# Stepwise changes to a minibinder against an SMI1/KNR4 family protein

The target was an SMI1/KNR4 family protein from Actinomycetota.

Target sequence: MRDVVTLAAEALADAGAWLEPGLSGAELSAVQAKWGIVFCADHAALLSIGVPVGDGWLDWRHDPDEKVRERLRAPVDGLLFDVTHNEFWPASWGERPADGEAATERAATVLAGWPRLLPLFGHRYLPAGPYPTPSPVLSVVQSDVIWYGSDLLEWVQREFLGVPLPGHTARPDIANWSWLADGYDDYDL

Starting binder: MAKVIVTVEYKGREAEVEFKLKNSLLSSKTVWRKGRKAARRELFKEFGLDVPDFAIYIKSIEVER

Computed backbone of the complex, before any changes:
């Protein structure tokens, strides 16, 4: 029985994605060291099979440093944008400071403690490692966070093949990001 | 940035919601998704209605820079 990541990579190729040769172990280590990140096992496995490139993808081997930096910042920057512009302030953060700069600084401090999300495709993210297999996929657009697959294969099927997600798929926990994805706690948007 | 104004309807009740998007995130898909989420919140706030996102009808969308 073939694993989920191999099936996902095949589905990507079948859907027309352009995959460059996968990262060697040395290349993977270098990317992780350069950016101070750890790919979760599923993400590392995908990138070892092939590096998808083109519209929406991040080419970890060749894209300019500025693009990579922007994509790495995007989930947190999006939440901070909503703190500033859309009254985003979860009840669990306590009373919002009246001073706008103080509110942004407090939000940034809290968000620095959240698990990191690493860019996959478009607005889709995987949790940084270590993280158990299978890794879920989140869609993150500012504070609009939704589950986009319980694993990479479900994600590919939804994203590129038009297959709806199963109604009763278990959602593995990604602390803090999970409750944004799950509910009403954020009525202050 | 873009300011988005969405007018929605549910069972004869109308609501207008407003939110900001970064220009790099502005698309019909992101506008519809955020618009429905904001409308669900507003319908709950104004009328006490707990309406699923998919049941909300979007009547109009206005985007301002």
């Amino acid at each position: 029985m073939r694993d989920v990541v191999t099936l996902a990579a095949e589905a990507l190729a079948d859907a027309g994605a352009w995959l460059e040769p996968g990262l060697s172990g040395a290349e993977l280590s270098a990317v992780q060291a350069k950016w101070g990140i750890v790919f979760c096992a599923d993400h590392a496995a995908l990138l070892s099979i092939g590096v998808p490139v083109g519209d929406g993808w991040l080419d970890w081997r060749h894209d300019p440093d500025e693009k990579v930096r922007e994509r790495l910042r995007a989930p947190v920057d999006g939440l901070l944008f909503d703190v500033t512009h859309n009254e985003f302030w979860p009840a669990s953060w306590g009373e919002r400071p009246a001073d706008g700069e103080a509110a942004t600084e407090r939000a940034a401090t809290v968000l620095a403690g959240w698990p990191r999300l690493l860019p996959l495709f478009g607005h889709r993210y995987l949790p940084a490692g270590p993280y158990p297999t299978p890794s879920p996929v989140l869609s993150v657009v500012q504070s609009d966070v939704i589950w986009y697959g319980s694993d990479l294969l479900e994600w590919v099927q939804r994203e590129f093949l038009g297959v709806p997600l199963p109604g009763h798929t278990a959602r593995p926990d990604i602390a803090n990001w999970s409750w944004l994805a799950d509910g009403y706690d954020d009525y202050d948007l | 940035m873009a300011k988005v104004i969405v007018t929605v309807e549910y069972k004869g009740r109308e609501a207008e919601v407003e939110f900001k998007l970064k220009n790099s995130l502005l698309s019909s898909k992101t506008v519809w998704r955020k618009g429905r989420k904001a409308a669900r919140r507003e319908l709950f706030k104004e009328f006490g209605l707990d309406v699923p996102d998919f049941a909300i009808y979007i009547k109009s969308i206005e985007v301002e820079r």

All structures and binding outcomes described here were computed, not measured.

## Round 1: K20S and R40H

The model indicated that K20S with R40H weakened the interface. In the reference (the best design so far), strand residue K20 lay against target F81, H85 and N86, its backbone hydrogen-bonding to N86 and Q142. Helix residue R40 hydrogen-bonded to target Y184. The variant could not be placed reliably, but both replacements were shorter and may have lacked the reach.

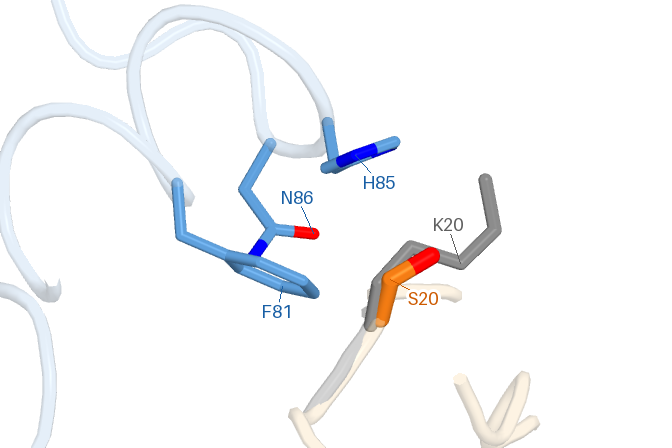
K20S beside target F81, H85 and N86, with the old side chain gray, the new one orange and target residues blue. Each close-up shows one of several predicted models, with close polar atoms joined by dashes; the text goes by what most predictions agree on, which may be fewer bonds.

## Round 2: M1Q and F44I

M1Q with F44I was predicted to give a much poorer binder. M1 had rested on target F81 and H85, and helix residue F44 on target Y187. No dependable pose emerged; a more polar terminus or the loss of an aromatic ring could each have impaired packing.

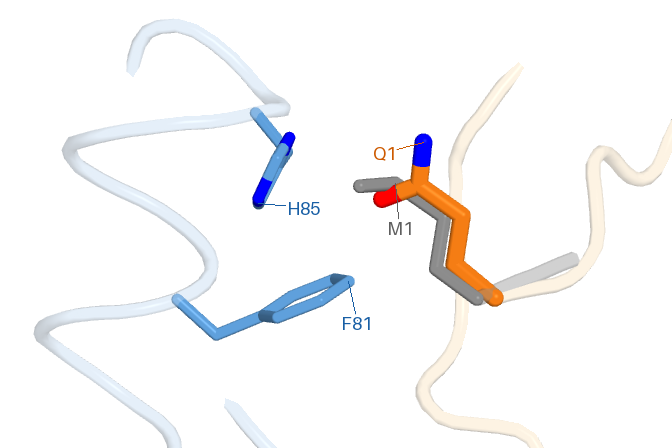
M1Q with target F81 and H85.

## Round 3: L21Q and R41Y

With L21Q and R41Y, predicted affinity fell. Strand residue L21 had only grazed the target, whereas helix residue R41 hydrogen-bonded to the backbone of target Y187 and L189. Tyrosine lacks arginine's multiple hydrogen-bond donors, a possible cause, although the variant's placement was uncertain.

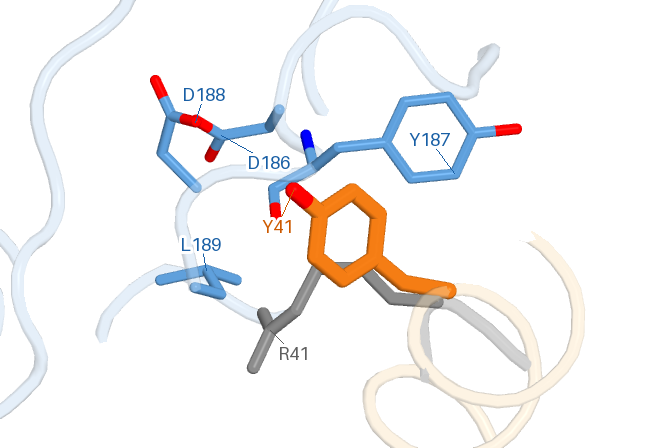
R41Y laid onto the earlier design's pose, with target D186, Y187, D188 and L189.

## Round 4: K22T and K29I

The K22T, K29I variant was judged strongly detrimental to predicted binding. Loop residue K22 had packed against target F81, with a backbone hydrogen bond to Q142. Helix residue K29 had hydrogen-bonded to target Y148, near the like-charged R124. No reliable complex formed in the model, so any relief of repulsion was presumably outweighed by lost packing or hydrogen bonding.

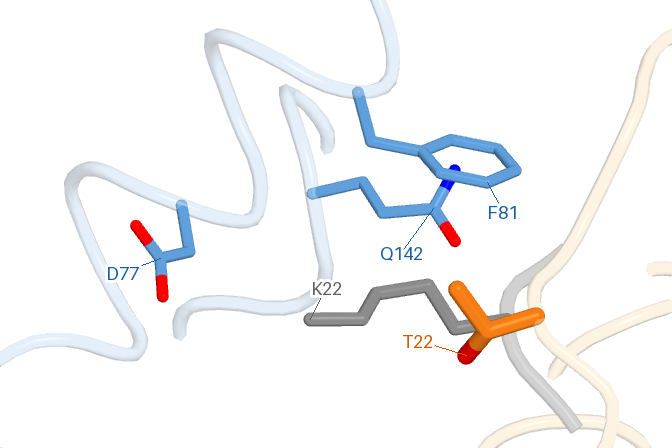
K22T with target D77, F81 and Q142.

## Round 5: R41F and F44Y

R41F with F44Y likely made the binder looser than the reference. Both original residues had leaned on target Y187. The new arrangement was unresolved, but phenylalanine could not have reproduced R41's hydrogen bonds to the target backbone.

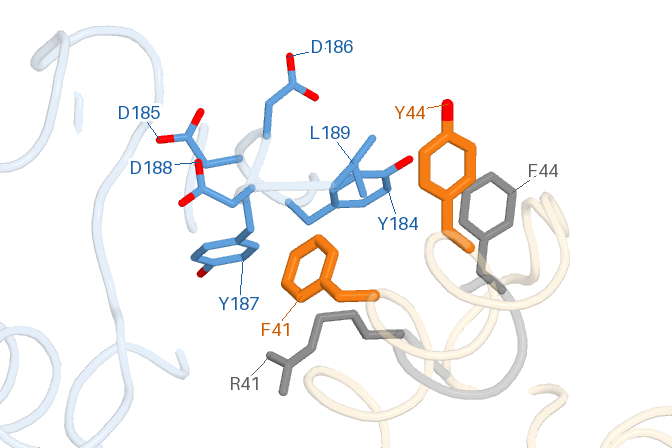
R41F and F44Y with target residues Y184 to L189.

## Round 6: K37E

According to the model, K37E weakened the interface. Helix residue K37 had only brushed target S143, D144, V145 and L180. Although the variant had no trustworthy pose, repulsion between glutamate and target D144 was a plausible explanation.

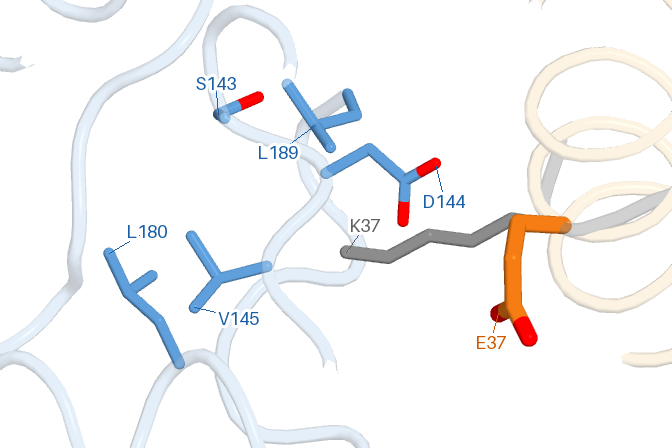
K37E laid onto the earlier design's pose, with target S143, D144, V145, L180 and L189.

## Round 7: K34F and K37V

K34F with K37V was predicted to leave binding about unchanged. Helix position 34 traded a salt bridge with target D82 for packing against V141, Q142 and D144, while binder V37 met target Y184. The pose shifted, and binder K20 lost its packing on target N86. Gains and losses may have cancelled, and the starting design remained the reference.

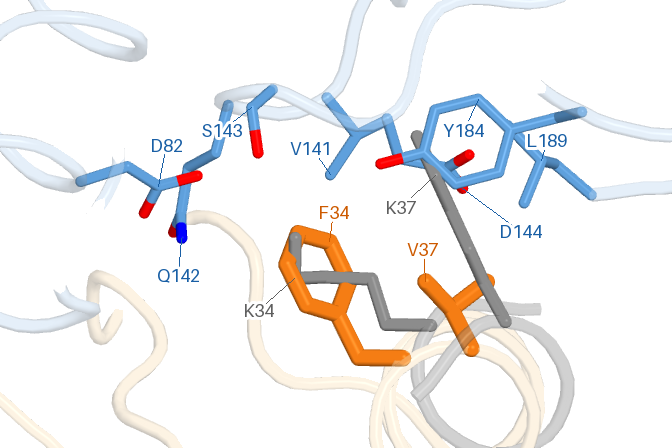
K34F and K37V with target residues including D82, V141, Q142, D144 and Y184.

## Round 8: L25A and D50L

With L25A and D50L, modelled affinity dropped. Loop residue L25 had nestled against target H123, V141 and Q142, whereas D50, also in a loop, had no lasting contact. The variant could not be positioned with confidence. Lost hydrophobic bulk at 25 was a reasonable suspect, though untested alone.

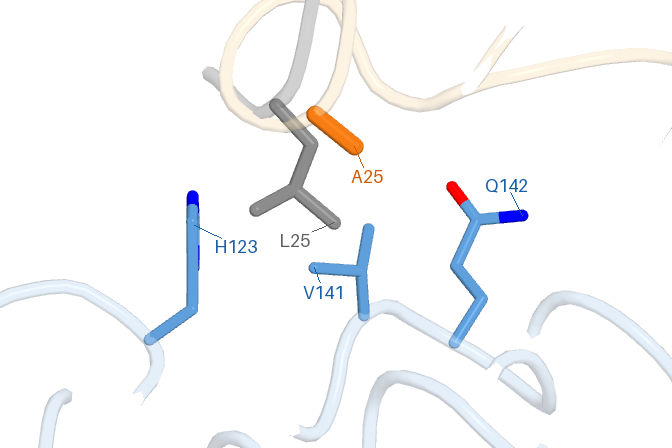
L25A with target H123, V141 and Q142.

## Round 9: T30I

T30I was predicted to be beneficial and joined the reference. Both residues packed from the helix against target V141, but isoleucine replaced a hydroxyl with hydrocarbon, probably a better match for valine. Elsewhere, binder K37 and R41 engaged target D186, while binder R33 and K34 lost their contacts with target D144 and D82, respectively, and R41 lost its hydrogen bond to target L189.

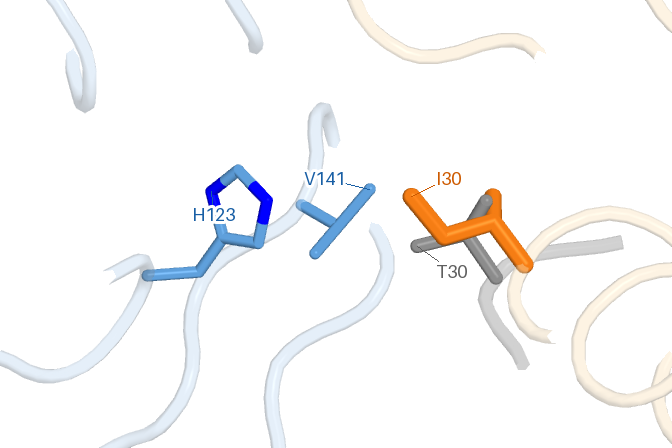
T30I with target H123 and V141.

## Round 10: K20T and R41E

K20T with R41E likely loosened binding relative to the new reference. Binder R41 had formed a salt bridge with target D186, which glutamate would be expected to repel. Threonine also shortened the side chain lying on target F81 and H85. No reliable pose was available to test either explanation.

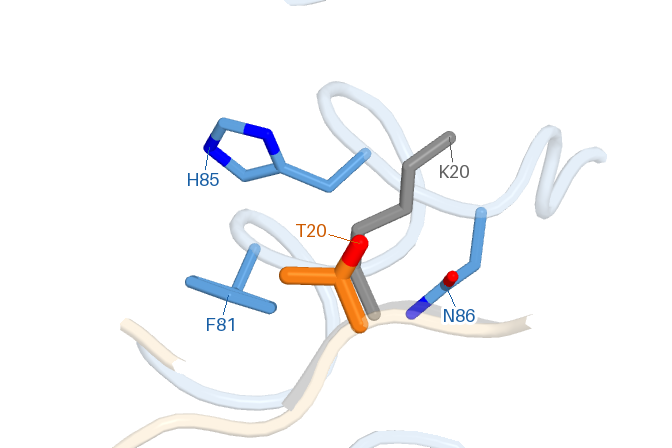
K20T with target F81, H85 and N86.

## Round 11: R13E

In the model, R13E left interface strength essentially intact. Neither residue at this strand position contacted the target steadily, which may explain the tolerance of charge reversal. The K37 salt bridge and R41 hydrogen bond to target D186 disappeared without evident cost. The change was not retained.

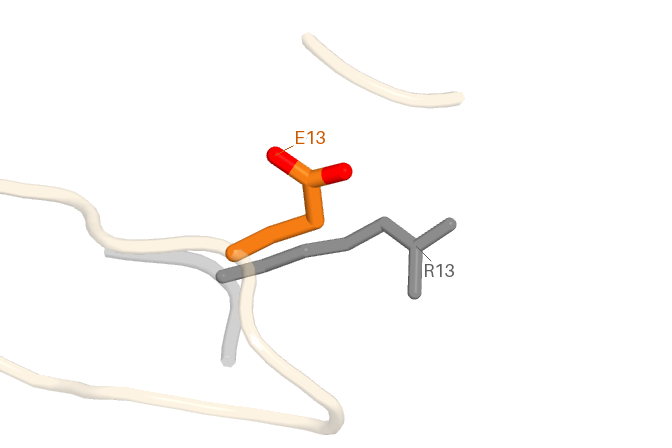
R13E, with no target residue close enough to be drawn.

## Round 12: R40K and I56E

R40K with I56E was predicted to give a better binder, and both entered the reference. Neither helix position 40 nor loop position 56 held a steady target contact before or after. The pose shifted: binder R33 reached target L189, while K37 and R41 lost bonds to target D186, and R41 left target Y187. These contacts did not explain the gain.

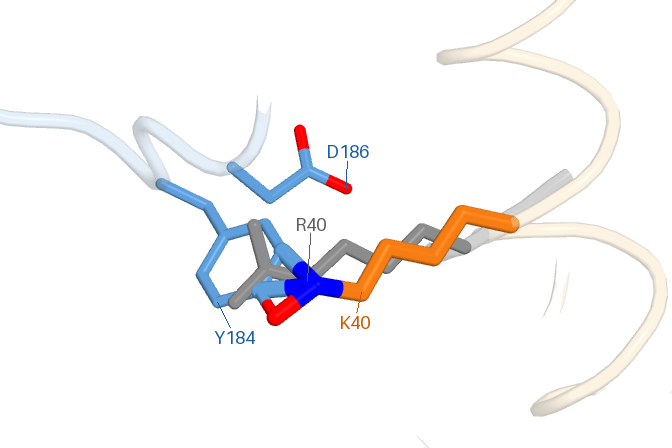
R40K with target Y184 and D186.

## Round 13: K22Y and F54H

With K22Y and F54H, computed affinity declined. Binder Y22 kept the contact with target F81 and the backbone bond to Q142, and added packing on Q142. Loop position 54 remained unengaged. However, binder K29 approached the like-charged target R124, and R33 left target L189, either of which may have contributed.

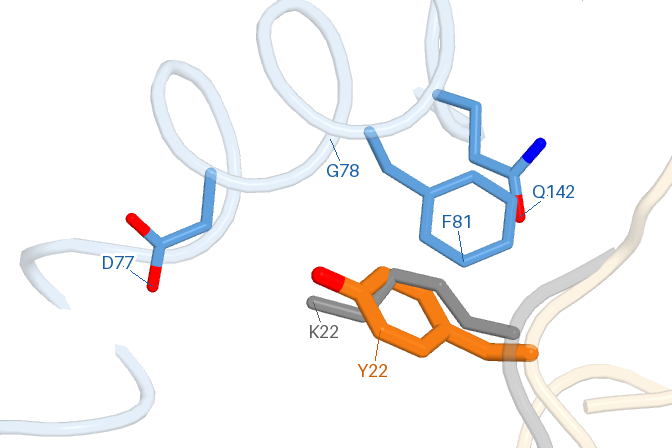
K22Y with target D77, G78, F81 and Q142.

## Round 14: K34A and A55D

The K34A, A55D variant was judged favorable for predicted binding and became the reference. Binder K34 had by then only skimmed target V141, Q142 and D144, and neither A34 nor loop residue D55 made steady contact. Binder F19 gained packing against target N86. Removing an underused lysine may have eased the fit, but neither change was isolated.

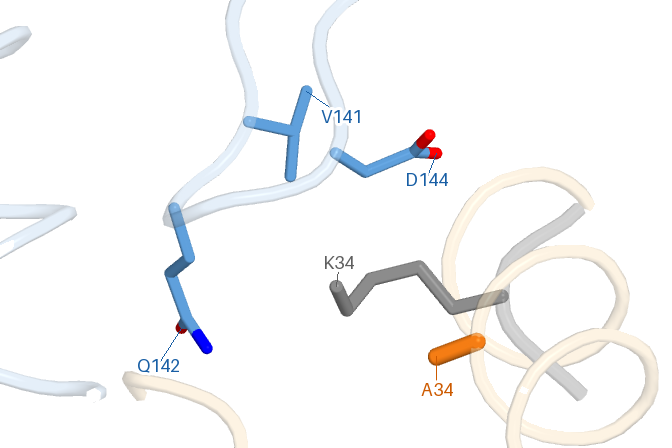
K34A with target V141, Q142 and D144.

## Round 15: K20E

K20E likely made the binder far looser. Glutamate retained the packing on target F81 and H85 and both backbone hydrogen bonds, and even added a hydrogen bond to H85, though binder F19 lost target N86. The contacts hardly accounted for so large a drop; negative charge may have been unfavorable near the helix carrying target D82.

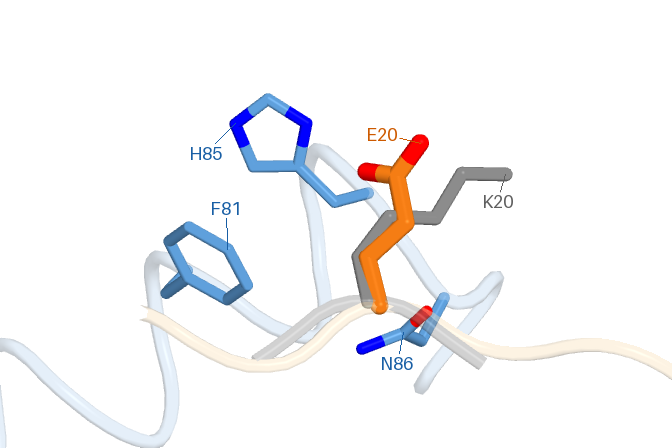
K20E with target F81, H85 and N86.

## Round 16: F19H and K20Q

The model indicated a weaker interface with F19H and K20Q. Both strand positions kept their contacts, H19 with target N86 and Q20 with target F81, H85, N86 and Q142. The pose nevertheless shifted, and binder L25 lost its packing on target Q142. Loss of positive charge at 20, shared by every replacement there, may have contributed.

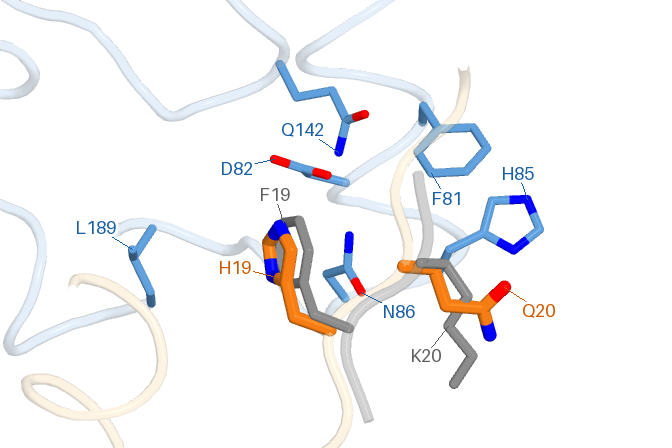
F19H and K20Q with target residues including F81, H85, N86 and Q142.

## Final design

The best design, from round 14, carried T30I, K34A, R40K, A55D and I56E. It had a confidently modelled interface and was predicted to bind far better than the start.

Final binder: MAKVIVTVEYKGREAEVEFKLKNSLLSSKIVWRAGRKAAKRELFKEFGLDVPDFDEYIKSIEVER

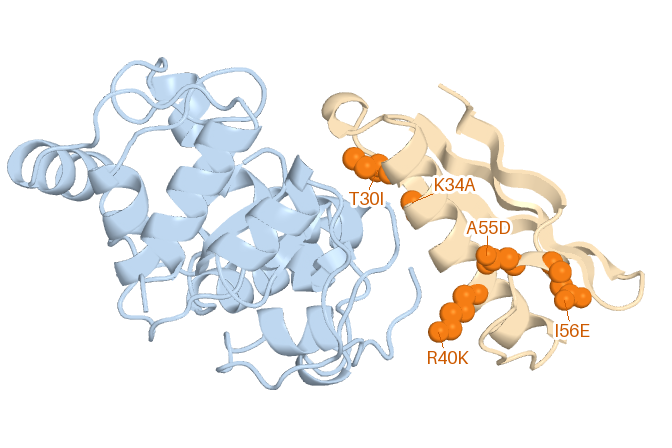
The final complex, with the target pale blue, the binder pale orange and side chains differing from the start as orange spheres.

## What the predictions favored

The predictions favored long side chains at binder M1, K20 and K22 over the target's F81/H85 patch, with backbone hydrogen bonds to target N86 and Q142. Hydrophobic binder residues F19, L25 and I30 covered target N86, Q142 and V141, respectively; T30I was the only improvement isolated to one change.

Positive charge suited the binder helix, where R33 and K37 finally paired with target D144, and R41 hydrogen-bonded to the backbone of target L189. Alanine was acceptable at 34, and acidic residues at the non-contacting positions 13, 55 and 56.

The clearest changes to avoid were glutamate at binder positions 20 and 37, each predicted to be harmful alone. Variants replacing M1, K22, L25 or R41 also fared worse in the model, although always with a second change that could have been responsible.